# Antibody Fv designs against the Trp operon repressor from Fastidiosibacteraceae

Target sequence: MIMESNWKSLVKLLQQTNDETEMTKLLDFLFTLEEKHQISNRYALAELMILGEKPQREIAKNLGVSISTVTRCSNALKVLPDEIKQKFIQPQSQKS

Starting Fv, with heavy chain (HC) and light chain (LC) each numbered sequentially: VH: QVQLQQSGPDVVRPGVSVKISCKGSGYTDAFDWVHWVKQSHAKSLEWIGVILIKYSATKYNQKFKGKAAITVDKSSSTAYLELARLTSEDSAIYYCASSHKIGAMEYWGQGTSVTVSS VL: DIVLTQSPATLSVTPGDSVSLSCRASQTVNNYLHWYQQKSHESPRLLIKYASTLESGIPSRFSGSGSGTDFTLSINSVETEDFGMYFCQQTKSLLVTFGAGTKLELK

All structures and outcomes here are computed predictions, and none has been confirmed by experiment.

## The CDR3 loops and the target's C-terminal stretch

The first candidate carries LC T91Y + K92T, and its predicted affinity falls far below that of the reference, which for now is the starting design. In the reference, these CDR-L3 residues hydrogen bond through their backbones, LC Thr91 to target Gln90 and LC Lys92 to target Gln86. The candidate has no reliable placement on the target. A bulky tyrosine or a β-branched threonine could disturb the loop that presents those bonds, but the two effects cannot be separated.

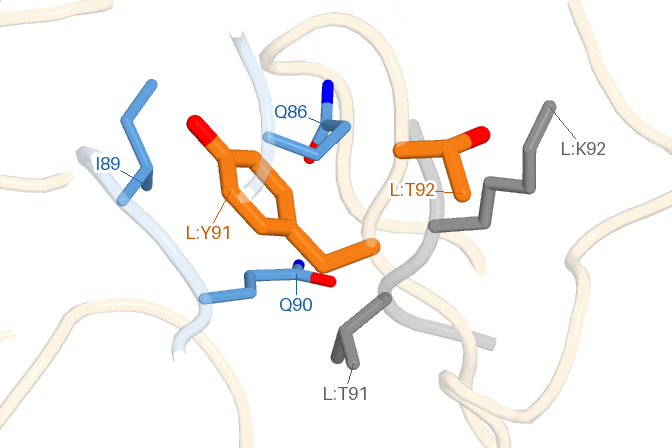
LC T91Y + K92T near target Gln86, Ile89 and Gln90, with old side chains in gray, new ones in orange and target residues in blue. Here and below, any dashes link polar atoms that lie close in one sampled model; a bond that most other predictions lack is treated as absent in the text.

For HC H100Y, we'd expect binding to be stronger than the reference's. This CDR-H3 position rests against target Pro91 both before and after the mutation. Aromatic faces pair well with proline rings, and tyrosine probably offers a better surface than the smaller, more polar histidine. The surroundings also adjust: HC Trp33 reaches target Ile89 and HC Lys101 engages target Lys87 and Phe88, while HC Ile102, LC Tyr32 and LC Leu94 each give up some packing. This candidate becomes the reference.

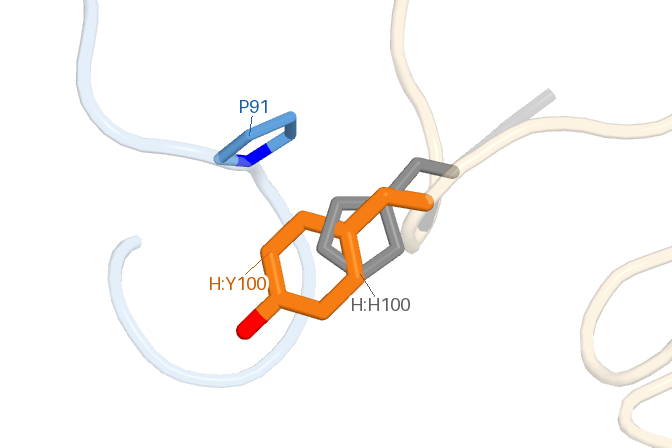
HC H100Y beside target Pro91.

Against the reference, HC W33V + I102Y loses on predicted affinity. HC Trp33, in CDR-H1, covers target Leu51 and Ile89, whereas valine makes no lasting contact. HC Tyr102 keeps the main-chain hydrogen bond that isoleucine makes with target Ile89, lies against both hydrophobic residues and adds a hydrogen bond to the Leu51 backbone. The tyrosine thus seems to take over some of the tryptophan's role, but the exchange is unfavorable overall, and contacts with target Glu53, Pro91 and Ser93 are lost elsewhere.

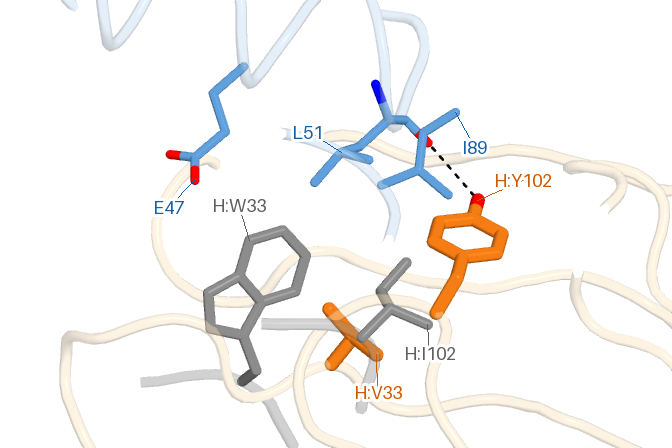
HC W33V + I102Y with target Glu47, Leu51 and Ile89.

The HC Y100F + LC Y32L + LC Y50F candidate is thought to leave the binder about as able to bind the target as the reference. HC Phe100 still sits on target Pro91. LC Phe50, in CDR-L2, keeps the tyrosine's contacts with target Pro91 and Ser93 and adds Gln92, while LC position 32 only grazes the target with either side chain. The tie suggests that the rings at HC 100 and LC 50 matter more than their hydroxyls. The reference is unchanged.

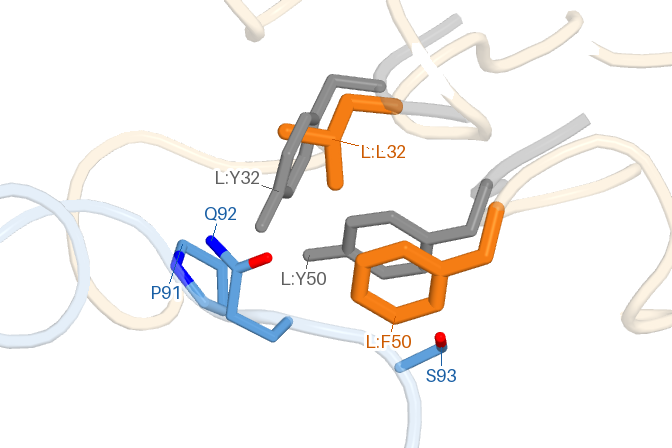
LC Y32L + Y50F alongside target Pro91, Gln92 and Ser93.

## CDR-H2 and the helical face around target Glu47

The binder is next changed by HC L52Y + LC Y32M, and the prediction is enhanced binding. HC Leu52 only brushes target Glu47 and Leu48 in the reference. Tyrosine lies against both and hydrogen bonds to Glu47, which suits a patch where a carboxylate adjoins a hydrophobic side chain. In CDR-L1, the flexible LC Met32 settles against target Gln92, which the tyrosine hardly reached.

HC Lys101 also gains a salt bridge to target Glu47 while letting go of Lys87 and Phe88, and HC Lys59 loses its salt bridge to target Glu53. Neither mutation is tested alone, so the gain belongs to the pair, and both enter the reference.

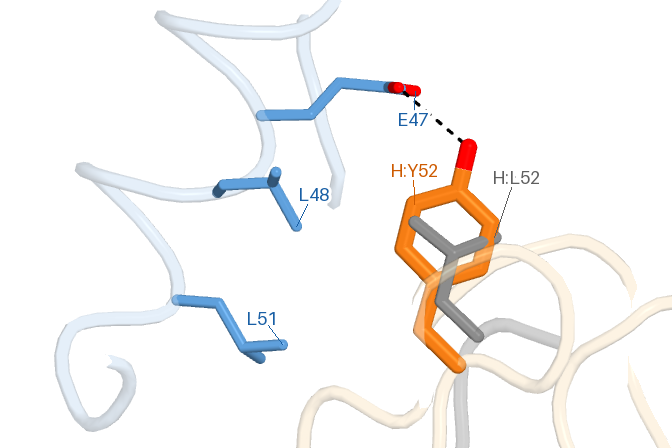
HC L52Y with target Glu47, Leu48 and Leu51.

With HC S56F + A57V, modelled affinity decreases relative to the reference. HC Phe56 remains as marginal to target Lys54 as the serine was, while HC Val57 makes fuller contact with target Leu48 and Lys54 than alanine did. The HC Lys59 salt bridge returns, but the backbone hydrogen bonds from HC Tyr55 to target Lys54 and from HC Tyr60 to target Glu53 disappear. Extra bulk may shift CDR-H2 enough to cost more than the new packing provides.

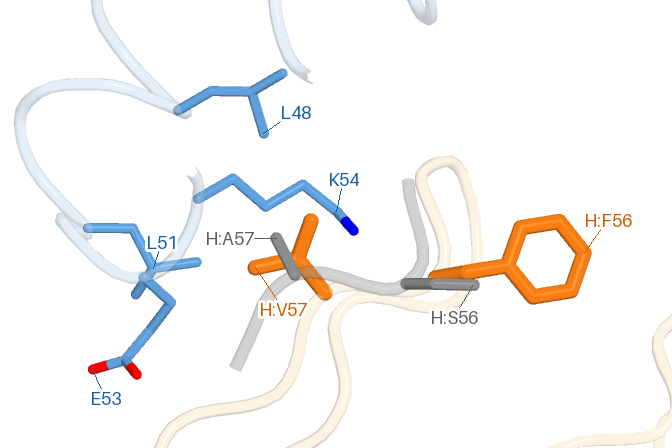
HC S56F + A57V near target Leu48, Leu51, Glu53 and Lys54.

For HC Y52D + A57D + Y100L, we'd expect binding to be far weaker than the reference's. No dependable complex emerges, so only the old contacts offer clues. HC Asp52 would replace a hydrogen-bond donor with a negative charge next to target Glu47, and HC Asp57 would bring another near target Leu48 and Leu51. HC Leu100 also removes the ring facing target Pro91. Any of these could contribute.

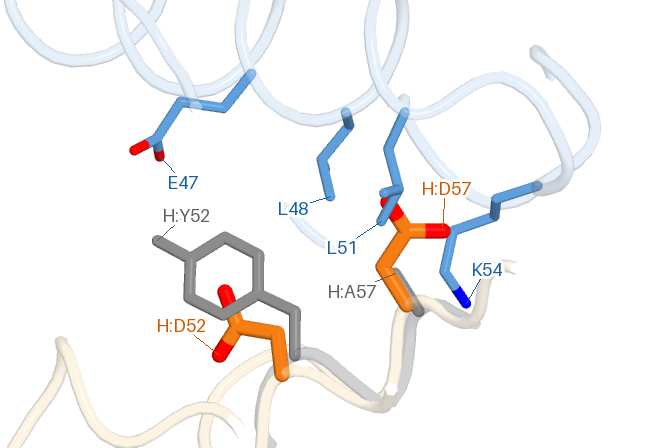
HC Y52D + A57D, laid onto the reference's pose, near target Glu47, Leu48, Leu51 and Lys54.

## The light chain and the target's Gln86 to Gln94 segment

Against the reference, LC M32R roughly ties on predicted affinity. Arginine keeps the methionine's contact with target Gln92, reaches target Gln86, and hydrogen bonds to that residue and to the backbone of target Gln90 and Pro91. Elsewhere, HC Tyr52 loses its contact with target Leu48. The added bonds may only repay the cost of taking a charged, flexible side chain out of water. Methionine stays.

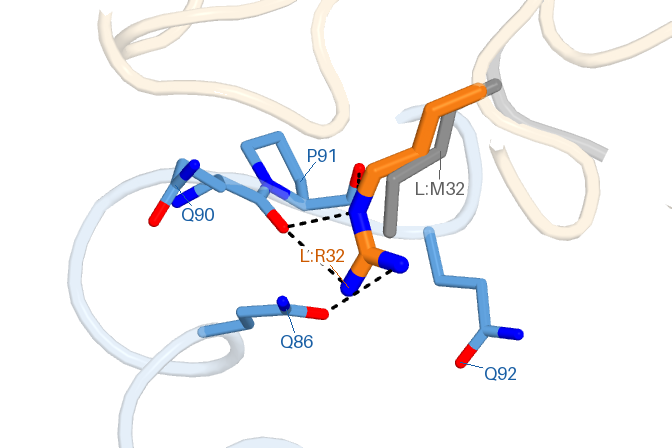
LC M32R among target Gln86, Gln90, Pro91 and Gln92.

The HC W33S + HC Y100F + LC S93M candidate is thought to leave the binder far less able to bind, and its position on the target is uncertain. Phenylalanine at HC 100 was tolerated in an earlier combination, and LC Ser93 only skims target Gln90. The likeliest cause is therefore the loss of HC Trp33, since serine cannot cover target Leu51 and Ile89. An effect of the larger LC Met93 cannot be excluded.

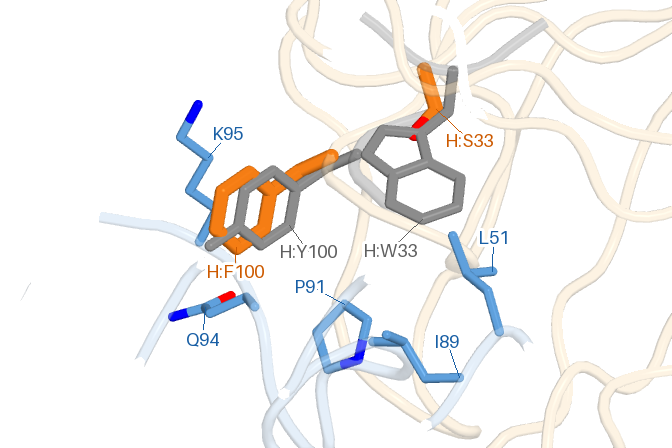
HC W33S + Y100F with target Leu51, Ile89, Pro91, Gln94 and Lys95.

The binder is then changed by LC K49H + K92F + S93A, and what follows is a predicted improvement in binding. LC His49, a framework residue, rests against target Gln94, which the lysine scarcely touched. LC Phe92 keeps the lysine's packing with target Gln86 and its backbone hydrogen bond to Gln90, and adds a backbone bond to Gln86. LC Ala93 remains peripheral.

Nearby, LC Tyr50 gains a hydrogen bond to the backbone of target Pro91, and HC Ile102 regains its packing with target Ile89. Removing two lysines might also help beside a segment that carries lysines of its own. The three mutations are carried forward together, with no way to assign individual credit.

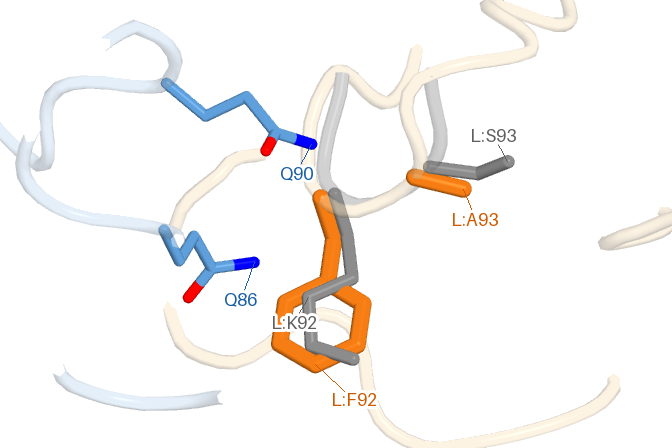
LC K92F + S93A beside target Gln86 and Gln90.

With LC L94I, computed affinity is about matched to the reference. Isoleucine preserves the leucine's contacts with target Ile89 and Gln90 and also reaches target Ile50. This hydrophobic edge appears to accept either shape, and the added contact brings no clear benefit. Leucine is retained.

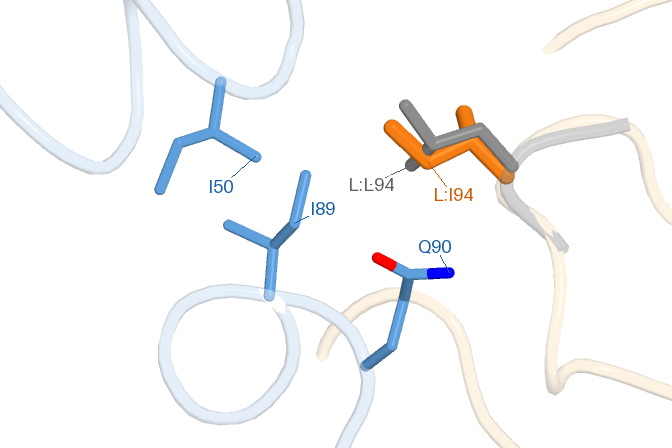
LC L94I with target Ile50, Ile89 and Gln90.

## Aromatic side chains across both chains

For HC Y100N + LC N30R + LC Y50L, we'd expect much weaker binding than the reference's. In the reference, HC Tyr100 contacts target Pro91 and Lys95, and LC Tyr50 runs along target Pro91 through Gln94. LC Asn30 is only at the fringe of target Gln86. The candidate cannot be placed with confidence, plausibly because both rings around the proline are gone, although the new arginine may play a part.

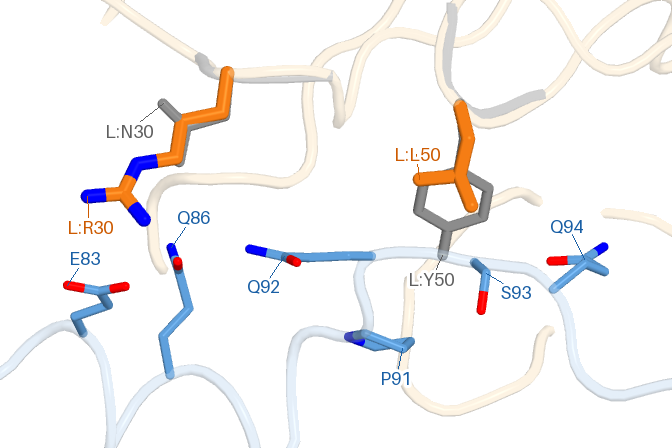
LC N30R + Y50L, laid onto the reference's pose, near target Glu83, Gln86 and Pro91 through Gln94.

Against the reference, HC W33M + K59M loses heavily on predicted affinity. Although hydrophobic, HC Met33 fails to hold the tryptophan's contacts with target Leu51 and Ile89. HC Met59 still touches target Leu51 and Glu53, but cannot form the salt bridge that lysine makes with Glu53 in the current reference. Hydrogen bonds to target Tyr43, Glu53 and Lys54 also vanish elsewhere. Every replacement of HC Trp33 has fared poorly, which suggests a need for its broad ring, though each came with other mutations.

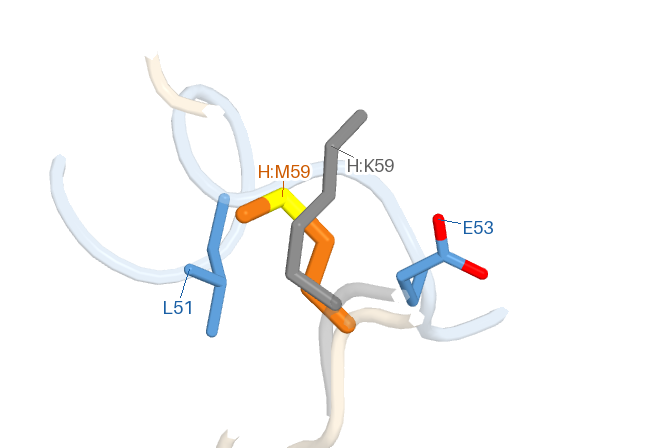
HC K59M beside target Leu51 and Glu53.

The HC Y55E + LC N31E + LC Y50K candidate is thought to leave the binder much less able to bind, and it yields no trustworthy pose. HC Tyr55 normally covers target Ala44, Leu48 and Leu63, a nonpolar patch ill suited to glutamate. LC Asn31 hydrogen bonds to the backbone of target Gln92, and LC Tyr50 supplies a flat surface along the same loop. Placing charges at all these sites probably disrupts both ends of the interface.

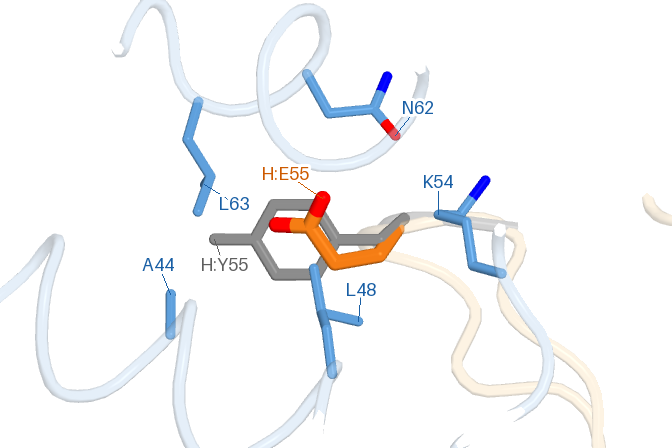
HC Y55E, laid onto the reference's pose, near target Ala44, Leu48, Lys54, Asn62 and Leu63.

The binder is changed by HC Y100S, and binding is predicted to be severely impaired. Tyrosine lies against target Pro91 and Lys95, whereas serine hardly reaches Pro91. A backbone hydrogen bond gained between LC Thr91 and target Gln90 does not compensate. This single mutation, together with the gain over histidine and the apparent tolerance of phenylalanine, points to a large aromatic ring as the useful feature here.

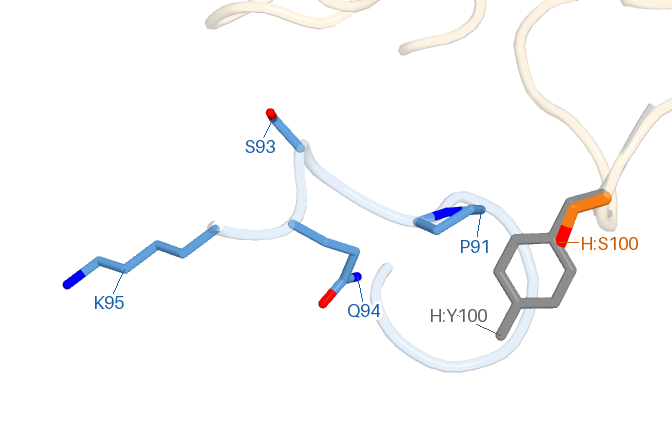
HC Y100S near target Pro91, Ser93, Gln94 and Lys95.

## The resulting Fv and its interface

The best design combines HC L52Y + H100Y with LC Y32M + K49H + K92F + S93A. It is predicted to bind far better than the starting Fv, with a confidently modelled interface.

Final sequence: VH: QVQLQQSGPDVVRPGVSVKISCKGSGYTDAFDWVHWVKQSHAKSLEWIGVIYIKYSATKYNQKFKGKAAITVDKSSSTAYLELARLTSEDSAIYYCASSYKIGAMEYWGQGTSVTVSS VL: DIVLTQSPATLSVTPGDSVSLSCRASQTVNNMLHWYQQKSHESPRLLIHYASTLESGIPSRFSGSGSGTDFTLSINSVETEDFGMYFCQQTFALLVTFGAGTKLELK

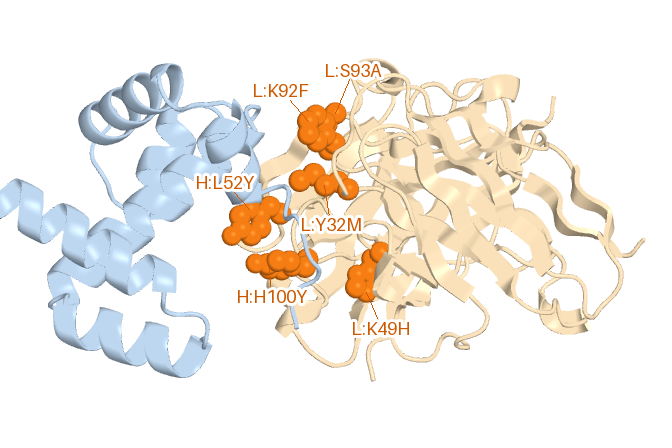
The whole final complex, with the target in pale blue, the binder in pale orange and side chains that differ from the start as orange spheres.

## What this target wants from a binder

The predictions favor aromatic rings around the target's C-terminal loop. The clearest case is tyrosine at HC 100 against target Pro91, supported by a ring at LC 50. Phenylalanine appears acceptable at both. They also favor preserving the backbone hydrogen bonds from HC Ile102 to target Ile89 and from LC 92 to target Gln86 and Gln90. LC His49, Phe92 and Ala93 are favored as a set, while LC 32 accepts methionine or arginine and LC 94 leucine or isoleucine.

On the helical face, the predictions favor HC Trp33 across target Leu51 and Ile89, HC Tyr55 over target Ala44, Leu48 and Leu63, and HC Tyr52 at target Glu47 and Leu48. The best design also meets target Glu47 with HC Lys101, and target Glu53 with HC Lys59 and Lys65.

They disfavor a small side chain at HC 100 and, on the evidence of combined mutations, replacing HC Trp33, adding acidic residues to CDR-H2, enlarging HC 56 and 57, or pairing tyrosine at LC 91 with threonine at LC 92. Extra contacts alone do not reliably raise predicted affinity, particularly when existing backbone hydrogen bonds are lost.